Designing a nanobody against an anti-sigma factor antagonist

The target is a bacterial anti-sigma factor antagonist, from a protein family that helps regulate transcription. Its site is a largely helical surface that mixes nonpolar and charged side chains.

Target sequence: MKIKTQEYDELTVVELQGEMTSDFTEMLRNTLENVVSKRKPGIILDMSQVAFVDSKGLELLLWARDYSNENSCAFKVAGLTENCEKILEITGLYKEFDKYAELSQAVRSMA

Starting nanobody: QVQLVESGGGLVQAGGSLTLSCVASGRSFSKYGMGWFRQAPGKEREFVAAITRYLGLTNYADSVKGRFTISRDDAKNTVYLQMNSLKPEETAVYYCAALYFPPDNSDGDNYDYWGQGTQVTVSS

The predicted pose of the binder on its target:
């Protein structure tokens, strides 16, 4: 389970790799606190390497959205895998996120 | 800033039931996961139950599973602990706590705000 950040002038891309479970919680919290402290207008969560999300991972995603927005940082999700997208659909959370099929589309949406 | 006030404690006979309430004041109650902890005299504070902010996922200490139920009412800024089949060893001060960031909600060190506590005494 890994998190990488790539910093740009107007946004940060947060690349997640692994399974979105409670084991991610501290790493993602620390990452988002650091990114928000830089006062950039946007965060893109690149989930293209995330094969699975459980109920605690969904809690974490919802928190990440709200934490970012509360700090005036737009929160976007890119590259949901088929399994994660299905999970959002069956849990009724699909419309809760600003989603893009590919990272490049999410980046362009911030221009 | 959240302020938490517990109520509903008191004296109850073993095998009895009690409902604790915790009312939150201040902004953003709906932004917190909530937990109940307890501390008996001479013992360390221990986890009792927690409920998550968004999906209402519950977590219980093994010693209370099946007997205690945590719930929340965001419209009333209140979290509840229904305690059934109470045992004398559950005599303790019960604390409500609020968790803004979603780490492990069974670890009290992760909680941001705490109430002053309410005494529960279970007589044999």
């Amino acid at each position: 389970m890994k998190i990488k950040t790539q910093e740009y002038d107007e946004l940060t891309v947060v690349e997640l790799q692994g399974e979105m479970t409670s084991d991610f919680t501290e790493m993602l919290r620390n990452t988002l606190e650091n990114v928000v402290s830089k006062r950039k207008p946007g965060i893109i969560l690149d989930m293209s390497q995330v094969a699975f999300v459980d109920s605690k991972g969904l809690e974490l995603l919802l928190w990440a959205r709200d934490y970012s927005n509360e700090n005036s940082c737009a929160f976007k999700v890119a590259g949901l895998t088929e399994n994660c997208e299905k999970i959002l659909e069956i849990t009724g959370l699909y419309k809760e996120f600003d989603k893009y099929a590919e990272l490049s589309q999410a980046v362009r949406s911030m221009a | 800033q959240v302020q938490l006030v517990e109520s509903g404690g008191g004296l109850v006979q073993a095998g009895g039931s009690l409902t604790l309430s915790c009312v939150a004041s201040g902004r953003s109650f709906s932004k917190y996961g909530m937990g109940w902890f307890r501390q008996a005299p001479g013992k360390e504070r221990e986890f009792v139950a927690a409920i998550t902010r968004y999906l209402g996922l519950t977590n219980y200490a093994d010693s209370v599973k099946g007997r205690f139920t945590i719930s929340r009412d965001d419209a009333k800024n209140t979290v509840y602990l229904q305690m059934n089949s109470l045992k004398p060893e559950e005599t303790a001060v019960y604390y409500c706590a609020a968790l803004y960031f979603p780490p492990d909600n069974s670890d009290g060190d992760n909680y941001d705000y705490w109430g002053q506590g309410t005494q529960v005494t279970v007589s044999s």

Numbering is sequential along each chain, not an antibody scheme. All structures and binding outcomes here are computed, and none is measured.

The nanobody's CDR2 loop lies along the target helix carrying Glu59, Leu62, Trp63 and Asp66. CDR3 reaches Trp63, Tyr67 and Glu70, as well as Thr25 and Arg29 on another helix. Mutations are always in the binder. Each candidate is made from and compared with the working design, the best so far, which is initially the starting nanobody.

With methionine in place of Phe101 in CDR3, the target is predicted to be bound about as well as before. Both side chains rest against the target's Arg29 and Trp63, suggesting that a flexible nonpolar chain can stand in for the ring. Phe101 stays.

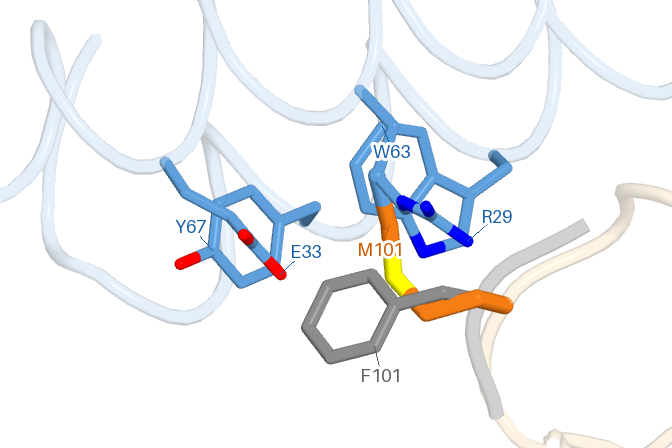
Methionine in place of Phe101, with the old side chain gray, the new one orange and target residues Arg29, Glu33, Trp63 and Tyr67 blue. Here and below, any dashes link polar atoms that lie close in one sampled model; the text counts only contacts that most of the models share.

The candidate with alanine in place of Leu55 in CDR2 is predicted to bind far worse. Leucine touches the target's Glu59 and Leu93, and its backbone hydrogen bonds to Glu59. The alanine version has no reliable placement, probably because a methyl group covers too little of this surface. Leu55 stays.

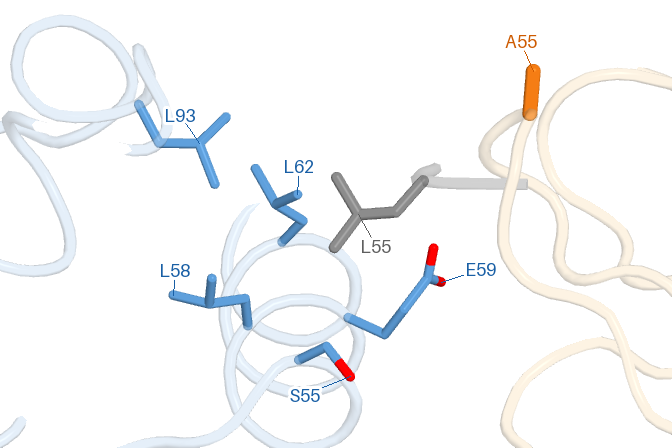
Alanine in place of Leu55, laid onto the earlier design's pose, near target Leu58, Glu59, Leu62 and Leu93.

For valine in place of Thr52 in CDR2, computed affinity is far lower. Threonine hydrogen bonds to the target's Glu59. Valine has nearly the same shape but no hydroxyl, and its binding position is uncertain, which points to the value of that bond. Thr52 stays.

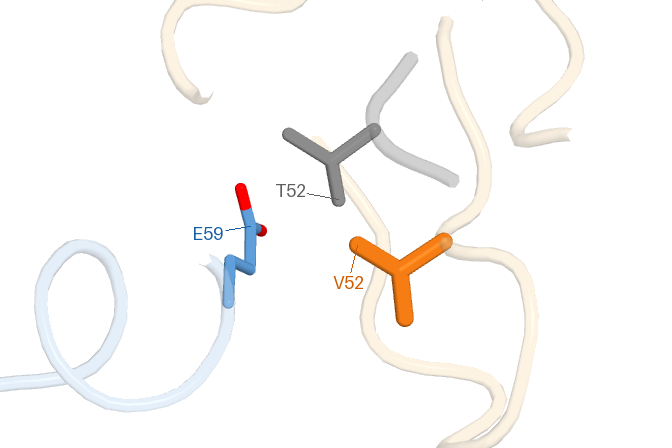
Valine in place of Thr52, beside target Glu59.

With lysine in place of Tyr100 in CDR3, the binder roughly matches the working design in predicted binding. Tyrosine lies against the target's Tyr67 and hydrogen bonds to Glu70, whereas lysine only grazes Trp63. The binder's Arg53 may compensate, gaining a salt bridge to Glu70 and a backbone hydrogen bond to Glu59. Tyr100 stays.

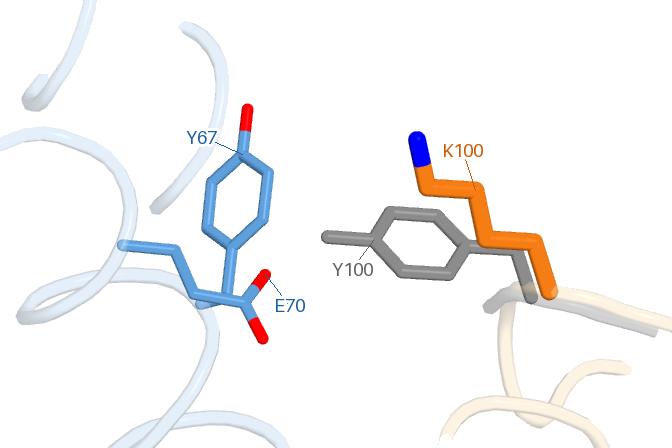
Lysine in place of Tyr100, near target Tyr67 and Glu70.

With tryptophan in place of Tyr54 in CDR2, the modelled grip is far looser. Tyrosine nestles among the target's Glu59, Leu62, Trp63 and Asp66, hydrogen bonding to Asp66 and, through its backbone, to Glu59. The candidate finds no dependable fit, perhaps because the larger ring cannot reproduce this geometry. It is dropped.

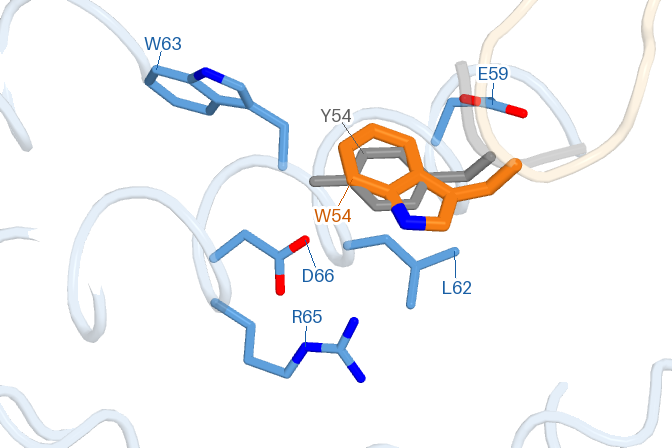
Tryptophan in place of Tyr54, among target Glu59, Leu62, Trp63 and Asp66.

Following two mutations, isoleucine in place of Leu57 in CDR2 and aspartate in place of Asn105 in CDR3, the target is expected to be bound better. Isoleucine keeps leucine's contact with the target's Ser55 but loses Lys56, and neither residue at 105 touches the target consistently. These contacts do not explain the gain, and neither mutation can be credited alone. Both enter the working design.

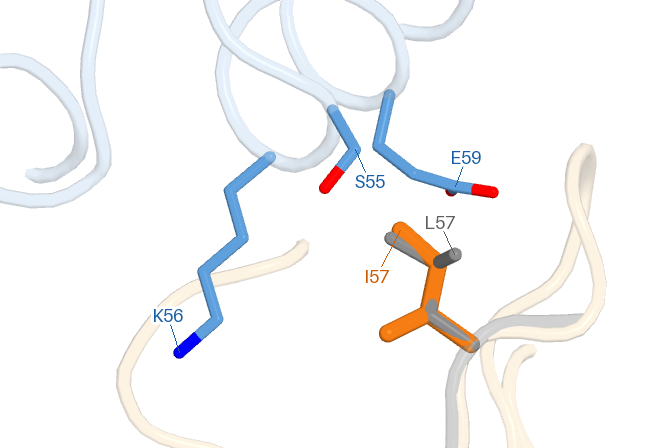
Isoleucine in place of Leu57, near target Ser55, Lys56 and Glu59.

The candidate with histidine in place of Tyr54 is predicted to bind far worse. In the working design, tyrosine now also hydrogen bonds to the backbone of the target's Leu62. Histidine is aromatic and polar but probably too short to reach the same partners, and the complex is poorly defined. Tyr54 stays.

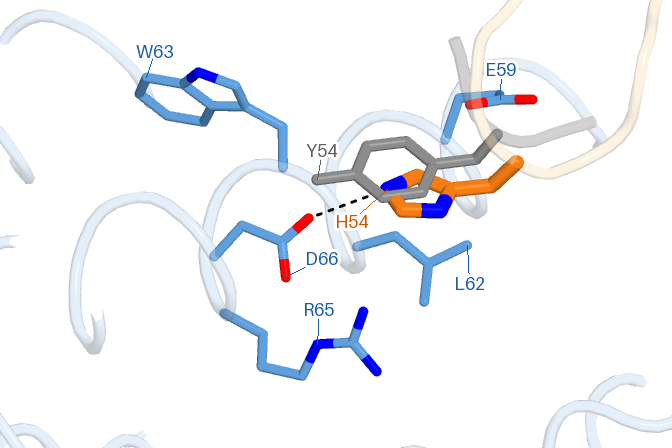
Histidine in place of Tyr54, among target Glu59, Leu62, Trp63 and Asp66.

For phenylalanine in place of Thr52 together with leucine in place of Tyr54, computed affinity is far lower. No clear binding mode emerges. The pair removes the hydroxyls that serve the target's Glu59 and Asp66, and either loss could be responsible, as could the bulk at 52. Neither mutation is kept.

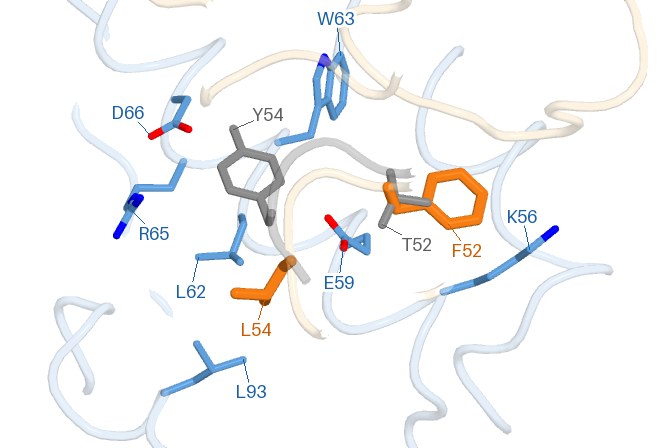
Phenylalanine in place of Thr52 and leucine in place of Tyr54, near target Glu59, Leu62, Trp63 and Asp66.

With valine in place of Tyr54, the binder falls far below the working design in predicted binding. Its position on the target is unresolved. Valine has neither a ring to lay against the target's Trp63 nor a hydroxyl for Asp66, so nonpolar character alone seems insufficient. Tyr54 stays.

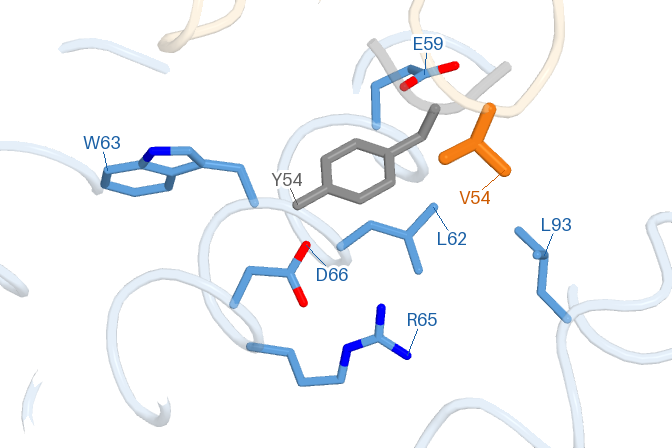
Valine in place of Tyr54, among target Glu59, Leu62, Trp63 and Asp66.

With isoleucine in place of Arg53 in CDR2, the modelled grip is looser. Arginine's salt bridge to the target's Asp66 gives way to a backbone hydrogen bond to Glu59, and the binder's Tyr54 loses its bond to the Leu62 backbone. Positive charge appears to suit this acidic stretch, and Arg53 stays.

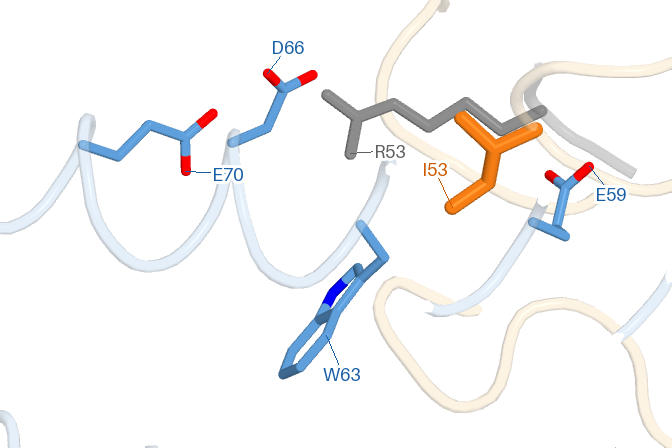
Isoleucine in place of Arg53, near target Glu59, Trp63, Asp66 and Glu70.

With glycine in place of Pro103 in CDR3, the target is predicted to be bound better. Proline only brushes the target's Thr25 and Arg29, and glycine makes no lasting contact. No new interaction explains the gain, though a freer backbone may let the loop settle more comfortably. Gly103 joins the working design.

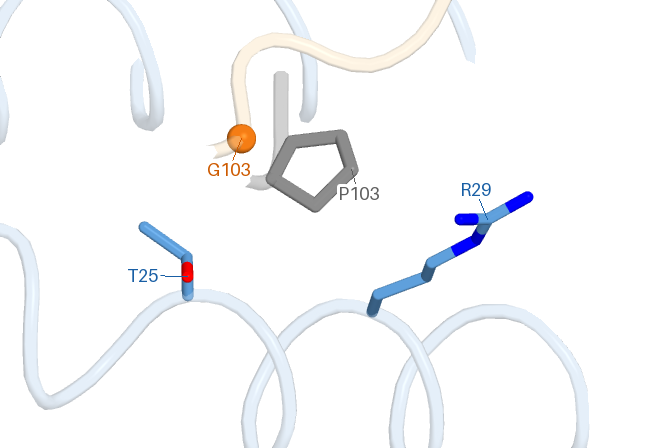
Glycine in place of Pro103, near target Thr25 and Arg29.

The candidate with valine in place of Thr52 and arginine in place of Tyr100 is expected to bind worse. Valine touches the target's Glu59 without hydrogen bonding. Arginine gives up tyrosine's contacts with Tyr67 and Glu70 and merely skims Trp63. The binder's Phe101 leaves Thr25, while its Ile57 reaches Lys56 and its Arg53 gains bonds to Glu59 and Glu70. The decline fits the earlier valine result, although it is milder and the two effects cannot be separated. Both mutations are dropped.

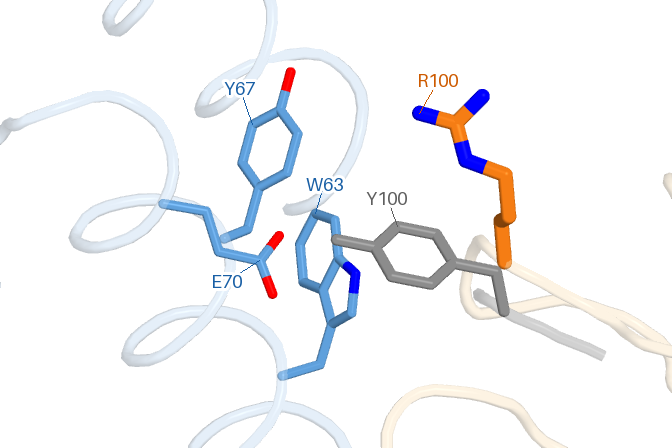
Arginine in place of Tyr100, near target Trp63, Tyr67 and Glu70.

For arginine in place of Thr52, computed affinity is far lower. Arginine forms a salt bridge with the target's Glu59 but brings its charge close to the target's positive Lys56. The binder's Tyr54 and Leu55 lose their backbone bonds to Glu59, and Leu55 leaves Leu58, although Phe101 gains Leu60. The salt bridge apparently cannot repay the repulsion and the disturbance to CDR2. Thr52 stays.

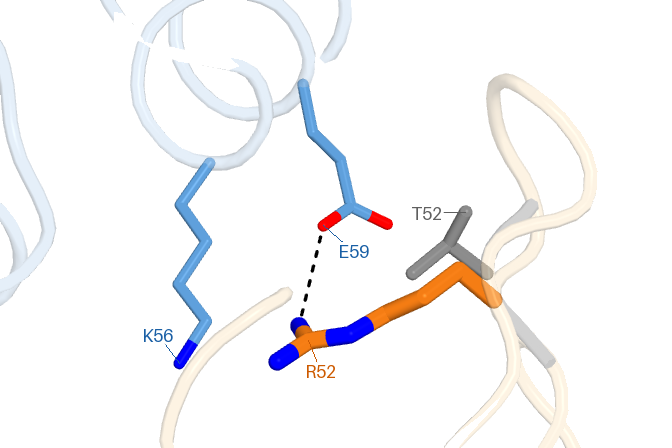
Arginine in place of Thr52, beside target Lys56 and Glu59.

With asparagine in place of Lys31 in CDR1 and tryptophan in place of Phe101, the binder is predicted to outperform the working design. Lysine's marginal contact with the target's Glu70 disappears. Tryptophan keeps Arg29 and Trp63 and trades Thr25 and Glu26 for Glu33 and Tyr67. Elsewhere, the binder's Pro102 picks up Thr25 and Arg29 and its Ile57 gains Lys56, while Leu55 loses Leu93 and Tyr100 loses Trp63. The broad ring plausibly bridges the two helices well, but it is not tested alone. Both mutations are carried forward.

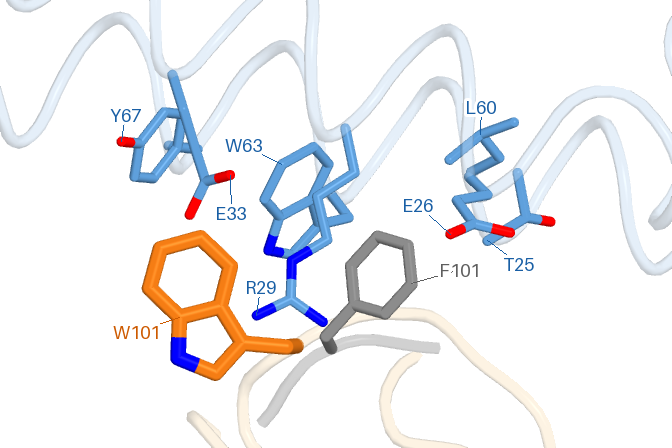
Tryptophan in place of Phe101, among target Arg29, Glu33, Trp63 and Tyr67.

With leucine in place of Phe29 and serine in place of Asn31 in CDR1, plus glycine in place of Leu99 and alanine in place of Gly108 in CDR3, the modelled grip is tighter. None of these positions holds a steady contact before or after. However, the binder's Asp105 now forms a salt bridge with the target's Lys56, suggesting an indirect effect on loop shape that cannot be assigned to one mutation. All four enter the working design.

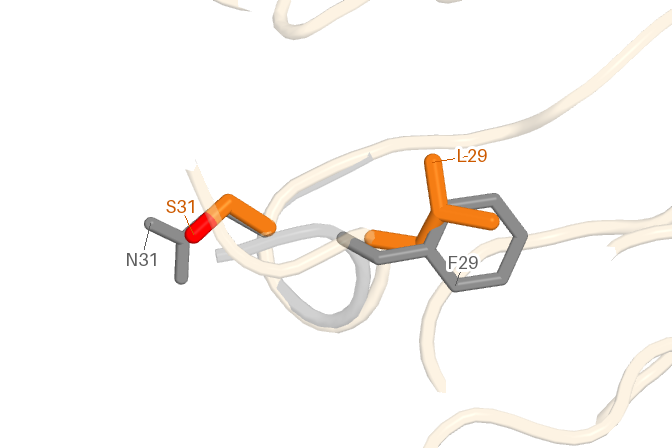
Leucine in place of Phe29 and serine in place of Asn31, with no target residue close enough to be drawn.

With alanine in place of Arg53, leucine in place of Tyr54, aspartate in place of Gly56 and arginine in place of Gly103, the target is predicted to be bound far worse. The binder cannot be placed with any certainty. Arg53's salt bridges to the target's Asp66 and Glu70 are removed along with Tyr54's ring and hydroxyl, and the new aspartate may repel nearby Glu59. The blame cannot be divided, and the set is dropped.

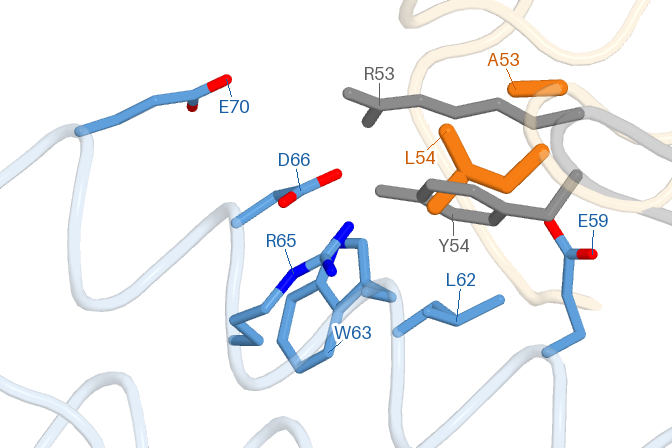
Alanine in place of Arg53 and leucine in place of Tyr54, near target Glu59, Trp63, Asp66 and Glu70.

The candidate with tyrosine in place of Arg53, phenylalanine in place of Leu55, threonine in place of Ile57 and tyrosine in place of Asp105 is expected to bind far worse. It has no well-defined orientation. It removes the charges that pair with the target's Asp66, Glu70 and Lys56, and puts a ring where leucine fits against Leu58 and Leu62. Any of these may contribute, and none of the mutations is kept.

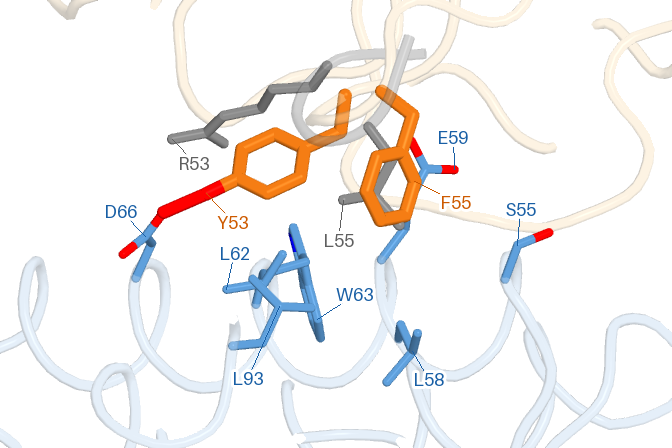
Tyrosine in place of Arg53 and phenylalanine in place of Leu55, near target Leu58, Glu59, Leu62 and Asp66.

For glutamate in place of Pro102 and tyrosine in place of Gly103 in CDR3, computed affinity is far lower. Proline sits against the target's Thr25, Arg29, Leu60 and Trp63, whereas glutamate offers only a salt bridge to Arg29. The new tyrosine reaches Ser22, and the binder's Arg53 gains a backbone bond to Glu59. However, its Tyr100 loses Tyr67 and Glu70, and its Trp101 loses Arg29. The pair seems to unseat CDR3 and is dropped.

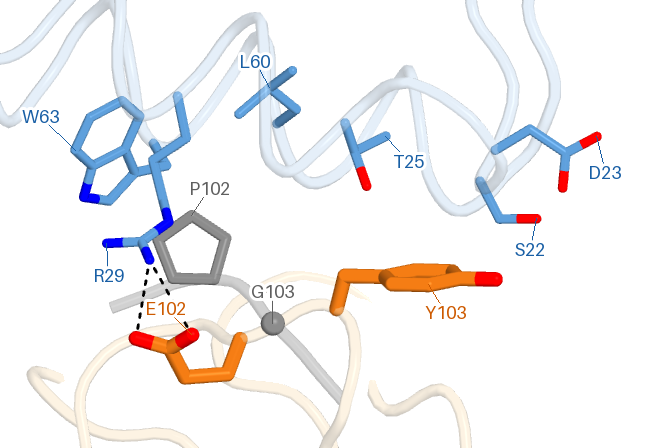
Glutamate in place of Pro102 and tyrosine in place of Gly103, near target Ser22, Thr25, Arg29, Leu60 and Trp63.

The best design overall is therefore the working design, carrying Leu29, Ser31, Ile57, Gly99, Trp101, Gly103, Asp105 and Ala108. It is predicted to bind far better than the starting nanobody, and its interface is modelled with confidence.

Final nanobody: QVQLVESGGGLVQAGGSLTLSCVASGRSLSSYGMGWFRQAPGKEREFVAAITRYLGITNYADSVKGRFTISRDDAKNTVYLQMNSLKPEETAVYYCAAGYWPGDDSDADNYDYWGQGTQVTVSS

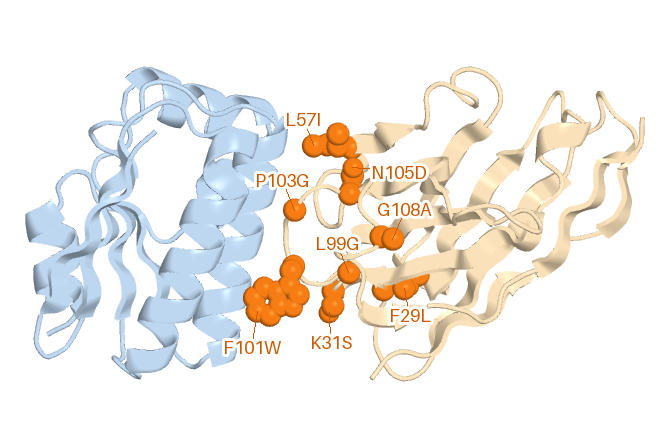
The final complex, with the target pale blue, the binder pale orange and side chains that differ from the start as orange spheres.

The predictions favor a precise CDR2 fit around the target's Glu59. That means a small hydroxyl side chain at binder position 52, arginine at 53 for Asp66 and Glu70, tyrosine at 54 for Leu62, Trp63 and Asp66, and leucine at 55 for Leu58 and Leu62. Isoleucine at 57 covers Ser55 and Lys56.

In CDR3 they favor nonpolar coverage around the target's Trp63, with tyrosine at 100, tryptophan at 101 and proline at 102, followed by glycine at 103 and an aspartate at 105 facing Lys56. Positions 100 and 101 show some tolerance, and the support for Ile57, Trp101, Pro102 and Asp105 comes from combined mutations. The predictions argue against replacing Thr52 or Tyr54, shrinking Leu55, removing Arg53's charge, placing positive charge beside the target's Lys56, and trading a close fit for a lone salt bridge.